# Mutating a nanobody against a bacterial CENP-V/GFA domain protein

The target is a bacterial CENP-V/GFA domain-containing protein, and the sequence shown may be just one domain of it. The binding site is a largely nonpolar surface made of strands and loops, including the chain's C-terminal tail.

Target sequence: MTTKAYTGGCACGAIRYEIAADPIMAGHCQCRDCQYDSGTGHASHLAFPRAAARLSGPATHWDKPAASGNMVTRAFCPTCGTPVYSTNAAMPDLVFVRAASLDDPARFVPQLVVWTRSGQAWDTLDPTLPKFETMPAM

Starting nanobody: EVQLVESGGGLVQPGGSLRLSCAASGFDIRFFIMSWVRQAPGKGLEWIGRIYLTGSTDYNPSLQSLVTISRDNSKNTLYLQMNSLRAEDTATYYCARRSLFRPKEEYWGQGTTVTVSS

The two are predicted to dock like this:
């Protein structure tokens, strides 16, 4: 089966990506850092092989240790503010794009919710999704 | 407890096909990277391929035309289909589990032996 590339970027178009691979994981994260990043109760991510991703445009990077202790770098557009992708030092071969940054966000099919221990009561996600207080089996 | 049990090995003639199974228990295979790895007699470990949480697969380029990895989530079972087998494919075949955020496999099965011989 031929996989159609995933394309997307920030709202103003200054940051773009094209990823010629299927995502490795797709899901929601309710950790506090992802809440700050998204401006709501969770961030929605697709993980892809970094080697398959062609990223362009002027992204501002912000580095912060996650609750797990791993360094996470979050990339956003300095012009329009859109959070676009992140990387995790523990997983250097992966890039995590924000589902909302896809040209076709309907291609995002979440499979799980992680870090529900910090989930907000007002952030009600699909009750049929498997949910984990932190991560699946650490 | 986490367990991985491979089965389906045995004697097969050159040119034949074989399907190996890996029954998982103690965890849900949907949420982990699952891998097949083999070890030929007297050789080191050779990675065959892996299946990701989404169901997408990635293969050792030298083997990708010969193998297919799949899973049946309802049975919590991983499969390795092997075709056009040669004597060089004689090995013990292992399945393994890897967490998304870890760089290598953390849990291994005991293996199942495939012998390709006329």
């Amino acid at each position: 089966m031929t996989t159609k590339a995933y394309t997307g970027g920030c709202a103003c178009g200054a940051i773009r990506y094209e990823i010629a691979a299927d995502p490795i994981m797709a899901g929601h994260c309710q950790c506090r850092d992802c809440q700050y990043d998204s401006g709501t109760g969770h961030a929605s991510h697709l993980a892809f092989p970094r080697a398959a991703a062609r990223l362009s445009g002027p992204a501002t990077h912000w580095d912060k240790p996650a609750a797990s202790g791993n360094m996470v770098t979050r990339a956003f557009c300095p012009t329009c503010g859109t959070p676009v992708y992140s990387t995790n030092a523990a997983m250097p071969d992966l890039v995590f794009v924000r589902a909302a940054s896809l040209d076709d966000p309907a291609r995002f099919v979440p499979q799980l919710v992680v870090w529900t221990r910090s989930g907000q009561a007002w952030d009600t996600l699909d009750p049929t999704l498997p949910k984990f207080e932190t991560m699946p089996a650490m | 407890e986490v367990q991985l049990v491979e089965s389906g090995g045995g004697l097969v003639q050159p040119g034949g096909s074989l399907r190996l199974s890996c029954a998982a228990s103690g965890f849900d295979i949907r949420f982990f990277i699952m891998s097949w790895v083999r070890q030929a007699p007297g050789k080191g470990l050779e990675w065959i391929g892996r299946i990701y949480l989404t169901g997408s697969t990635d293969y050792n380029p030298s083997l990708q035309s010969l193998v297919t990895i799949s899973r049946d989530n309802s049975k919590n079972t991983l499969y390795l289909q092997m075709n056009s087998l040669r004597a060089e494919d004689t090995a013990t075949y292992y399945c393994a589990r890897r967490s998304l955020f870890r760089p290598k496999e953390e849990y291994w099965g005991q293996g199942t032996t495939v012998t390709v011989s006329s």

Numbering is sequential along each chain and follows no antibody scheme. All structures and outcomes here are computed by a structural model, so they are plausible but untested by experiment.

At the start, the binder's first recognition loop, CDR1, lies against target Leu112, Pro130, Phe132, Pro136 and Ala137. CDR2 runs beside target Asp22 to Met25, while CDR3 meets target Leu94 and several methionines. Each candidate is made from the template, the best design so far, and compared with it.

## 1. L53N

What does L53N do in CDR2?

Predicted affinity falls sharply, and the template stays. Binder Leu53 rests against target Met25, while its backbone hydrogen-bonds to Ile24 and Gln111. With asparagine, the model cannot place the binder reliably. The nonpolar side chain may help hold those backbone bonds in position.

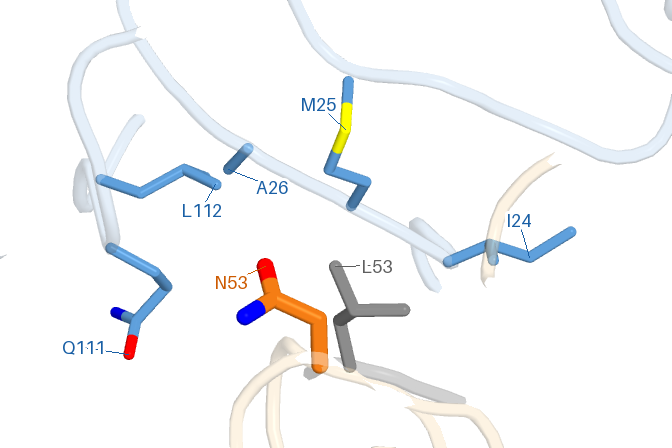
L53N, with the old side chain in gray, the new one in orange, and target residues including Ile24, Met25 and Gln111 in blue. Each close-up shows one of several predicted models, with close polar atoms joined by dashes; the description keeps to bonds found in a majority of the models.

## 2. F27R

How does the CDR1 mutation F27R fare?

The modelled interface improves, and this candidate becomes the template. Binder Phe27 has no stable partner, whereas Arg27 lies against target Ala137 and Met138 and hydrogen-bonds to their backbone. Arginine's reach and hydrogen-bond donors appear to suit the tail's backbone oxygens. Binder Phe32 and Ser99 also gain contact with Met138.

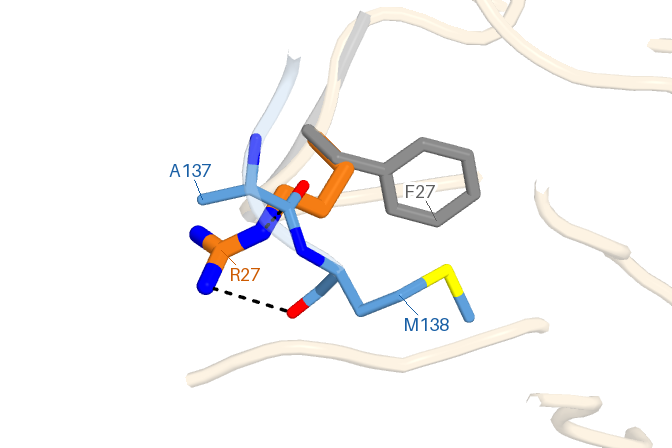
F27R beside target Ala137 and Met138.

## 3. T54N

What follows from T54N in CDR2?

The candidate is far less likely to bind, by the model. Binder Thr54 fits against target Pro23, Ile24 and Met25 and hydrogen-bonds to the backbone of the first two. Asn54 yields no dependable binding arrangement. Asparagine can also form hydrogen bonds, so threonine's short, branched shape may matter.

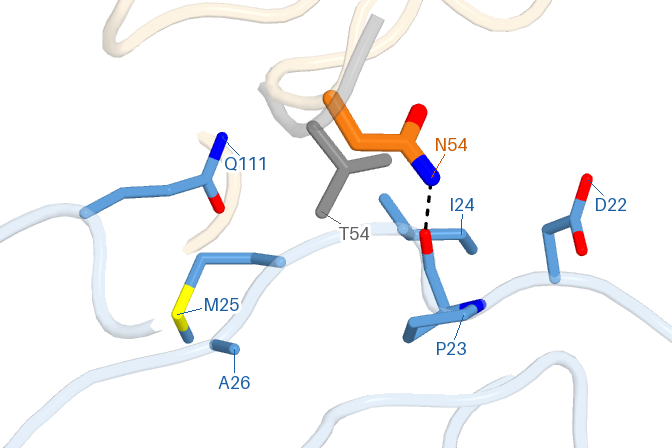
T54N with target Asp22 through Ala26 and Gln111.

## 4. F32Y and T54N

What happens when F32Y in CDR1 accompanies T54N?

The predicted effect is strongly negative. In the template, binder Phe32 contacts target Ala137 and Met138, and Thr54 sits along Pro23 to Met25. The candidate has no reliable placement. Since T54N alone does the same, the tyrosine's effect cannot be judged.

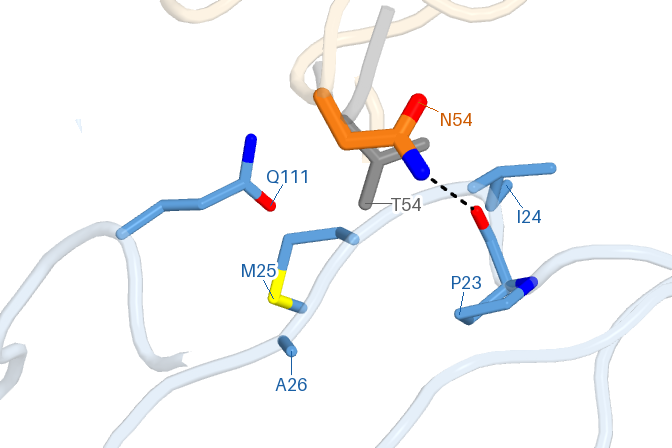
T54N near target Pro23, Ile24 and Met25.

## 5. F31Y and F101Y

What comes of adding two ring hydroxyls, through F31Y in CDR1 and F101Y in CDR3?

The modelled interface deteriorates greatly. Binder residue 31 still meets target Leu112, Pro130, Phe132 and Pro136, and residue 101 still meets Met135 and Pro136, so the contacts do not explain it. Burying a hydroxyl among nonpolar groups may be costly at either position, or both.

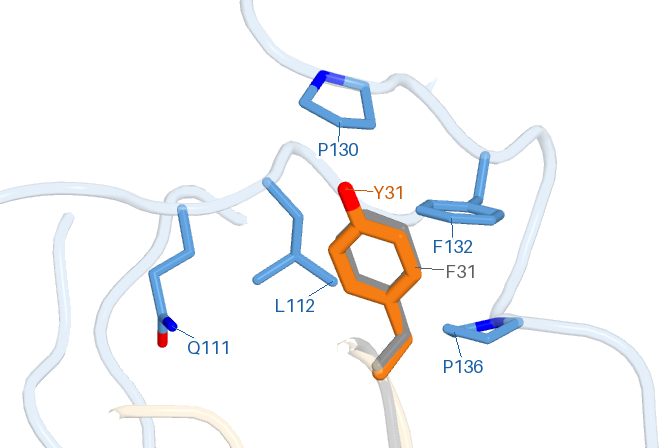
F31Y among target Leu112, Pro130, Phe132 and Pro136.

## 6. F31W

How does F31W affect the design?

Predicted affinity falls. Binder Trp31 keeps phenylalanine's partners and adds target Gln111, but among other shifts, binder Arg27 loses Ala137 and Glu105 loses Met138. The larger ring may nudge the binder away from the target's tail.

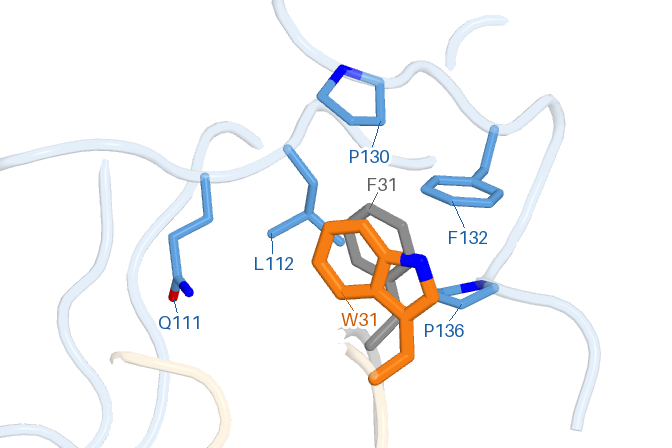
F31W with target Gln111, Leu112, Pro130, Phe132 and Pro136.

## 7. R27F and R102N

What results from R27F in CDR1 with R102N in CDR3?

By the model, binding becomes less likely. Binder Phe27 gives up arginine's hydrogen bonds to target Ala137 and Met138, and Asn102 loses a faint contact with Met135. Undoing the earlier gain at position 27 could account for this, leaving the share of R102N unknown.

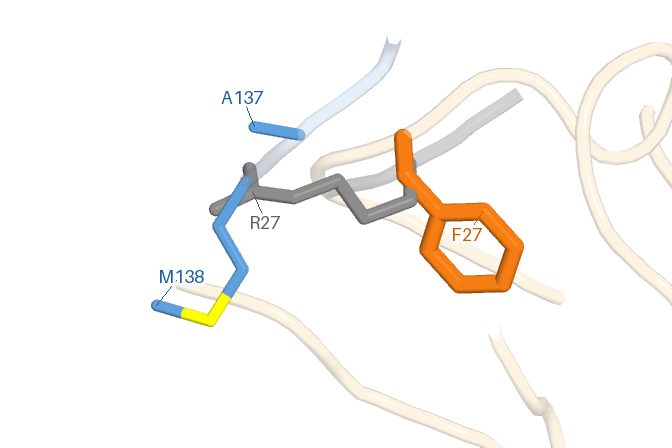
R27F next to target Ala137 and Met138.

## 8. R30V and E106F

How do R30V in CDR1 and E106F in CDR3 perform together?

Predicted affinity drops steeply. Binder Arg30 and Glu106 only graze target Pro130 and Met138, respectively, and their replacements make no lasting contact. Binder Ser99 gains a hydrogen bond to Met138, but Arg27 loses its own, and Phe31 loses Pro136. One or both charged residues may support the loops indirectly.

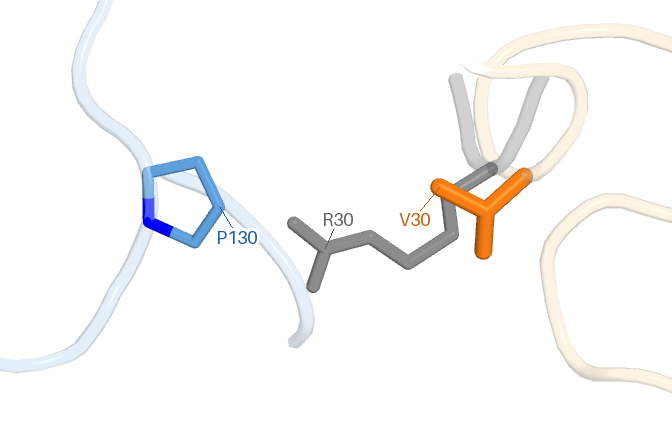
R30V near target Pro130.

## 9. L53I and T54S

What is the effect of L53I and T54S in CDR2?

This candidate is much less likely to bind in the model. Binder Leu53 and Thr54 pair with the backbone of target Ile24 and cover Met25, whereas the new pair gives no trustworthy placement. Isoleucine moves a branch and serine removes a methyl group, which suggests a need for exact shape, though neither mutation is tested alone.

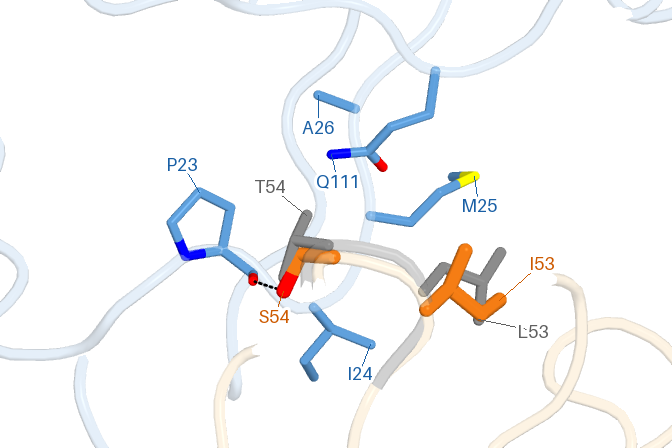
L53I and T54S alongside target Pro23, Ile24, Met25 and Gln111.

## 10. Y52E

Where does the CDR2 mutation Y52E lead?

Its predicted effect is heavily negative. Binder Tyr52 leans on target Ile24, and with glutamate the model finds no convincing complex. A charged carboxylate is probably a poor substitute for a ring against that hydrocarbon side chain.

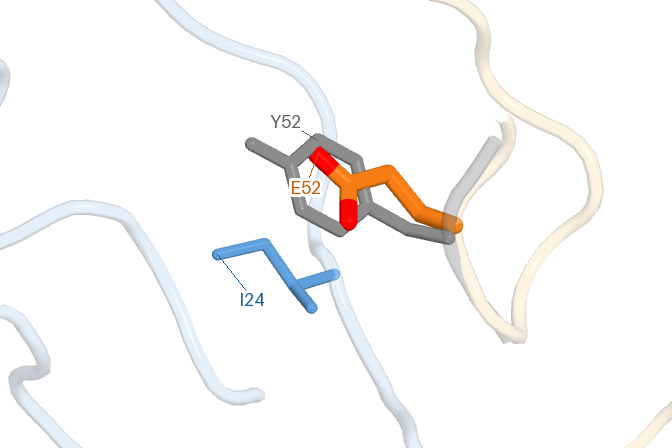
Y52E beside target Ile24.

## 11. P103W

What does P103W change in CDR3?

The modelled interface deteriorates. Binder Pro103 brushes target Ala90 and Met91, and tryptophan adds only glancing contacts with Asp93 and Leu94. Losing proline's rigidity may cost more than these provide.

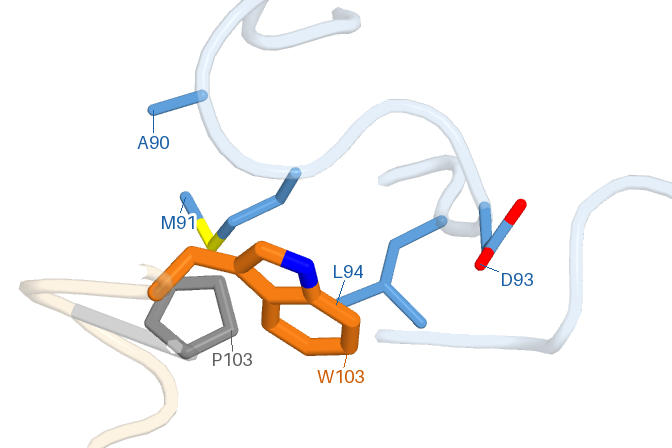
P103W with target Ala90, Met91, Asp93 and Leu94.

## 12. F101W

How does the design respond to F101W in CDR3?

Predicted affinity rises sharply, and Trp101 joins Arg27 in the template. Binder Phe101 contacts target Met135 and Pro136. Tryptophan keeps both and extends to Met25, Leu112 and Val114, apparently filling nonpolar space that the smaller ring leaves open.

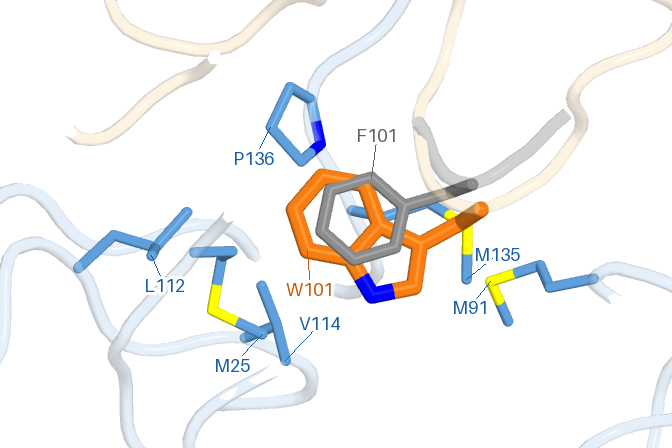
F101W among target Met25, Leu112, Val114, Met135 and Pro136.

## 13. S56A and L100F

What happens with S56A in CDR2 and L100F in CDR3?

The predicted effect is positive, and both mutations enter the template. Binder Leu100 contacts target Met25 and Leu94, and phenylalanine adds Ile24, Ala47, Met91 and Phe96. Binder Ala56 loses serine's hydrogen bond to the Pro23 backbone and keeps only light contact. Fuller nonpolar packing at position 100 is a plausible cause, but the pair cannot be separated here.

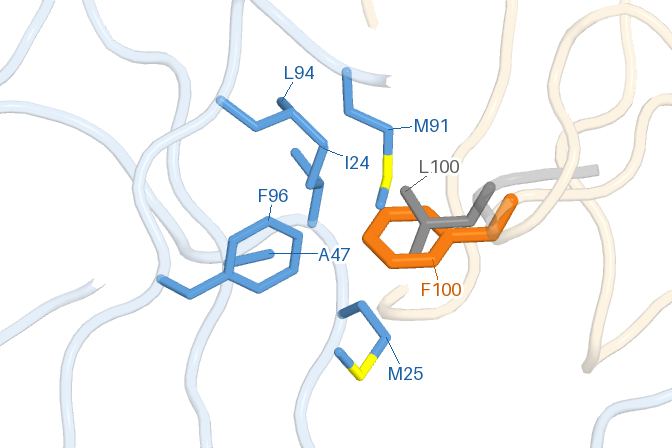
L100F facing target Ile24, Met25, Ala47, Met91, Leu94 and Phe96.

## 14. R27F

What does R27F do alone in this template?

The modelled interface deteriorates markedly. Binder Phe27 cannot reproduce arginine's hydrogen bonds to target Ala137 and Met138. Binder Phe32 and Ser99 also lose Met138, and Trp101 loses Leu112. Arg27 seems to steady the tail for other binder residues.

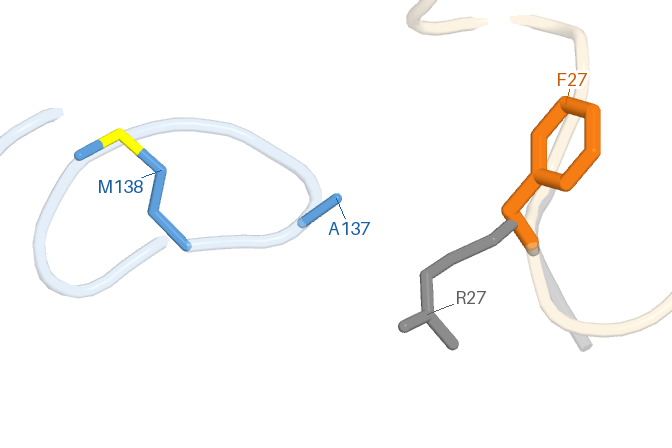
R27F with target Ala137 and Met138.

## 15. Y107L

How does Y107L fare at the end of CDR3?

Predicted affinity is about the same, and the template keeps Tyr107. Either side chain only skims target Met138, consistent with a peripheral position.

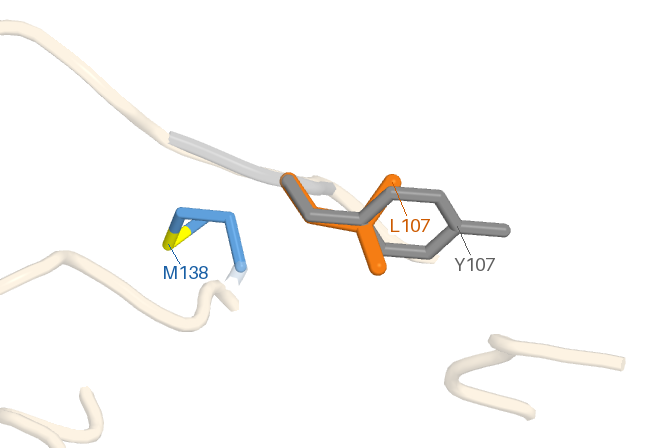
Y107L near target Met138.

## 16. R97V

What follows from R97V at the base of CDR3?

The predicted effect is roughly neutral, so the mutation is not carried forward. Binder Val97 sits more firmly against target Met138 than arginine does, while Arg102 loses contact with Met135. The two changes may offset each other.

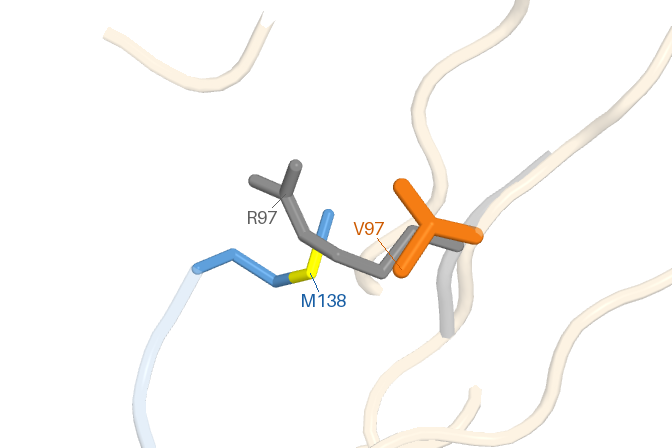
R97V beside target Met138.

## 17. F100V

What is the result of F100V in CDR3?

The model makes this candidate far less likely to bind. Binder Phe100 spans target Ile24, Met25, Ala47, Met91, Leu94 and Phe96, while valine reaches only Met25. Binder Trp101 picks up Met25 without making up the loss. Valine is nonpolar too, but probably too short for this patch.

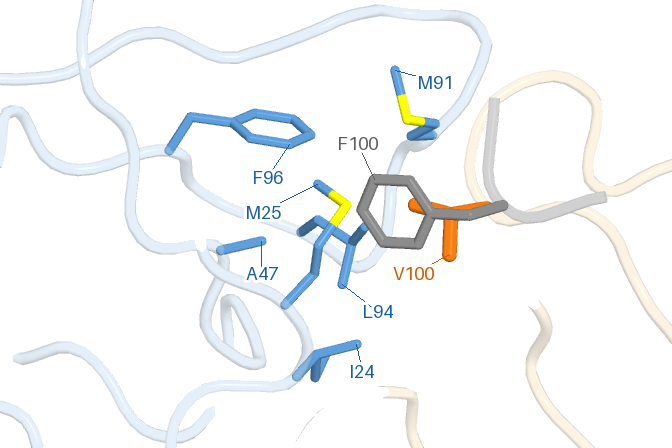
F100V with target Ile24, Met25, Ala47, Met91, Leu94 and Phe96.

## The best design

Candidate 13, carrying F27R, S56A, L100F and F101W, is the best overall, with predicted affinity far above that of the starting nanobody.

Final sequence: EVQLVESGGGLVQPGGSLRLSCAASGRDIRFFIMSWVRQAPGKGLEWIGRIYLTGATDYNPSLQSLVTISRDNSKNTLYLQMNSLRAEDTATYYCARRSFWRPKEEYWGQGTTVTVSS

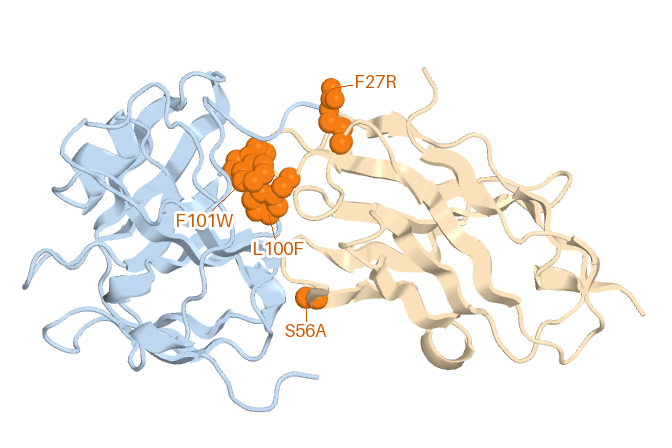
The final complex, with the target in pale blue, the binder in pale orange and the side chains changed from the start as orange spheres.

## What this target wants from a binder

The predictions favor large aromatic side chains in CDR3: binder Phe100 over the patch around target Met25, Leu94 and Phe96, and Trp101 against Leu112, Val114, Met135 and Pro136. In CDR1, they favor Arg27 to hydrogen-bond with the backbone of the target's tail, and phenylalanine over the bulkier tryptophan at position 31. In CDR2, they favor keeping aromatic Tyr52, nonpolar Leu53 and hydroxyl-bearing Thr54 along target Pro23 to Met25, since every candidate that alters them loses a reliable placement.

The model disfavors a small side chain at binder position 100, phenylalanine at 27 and tryptophan in place of Pro103. It also disfavors tyrosines at 31 and 101 together, and the paired nonpolar replacement of Arg30 and Glu106. Binder positions 97 and 107 tolerate the mutations tried, with no predicted gain.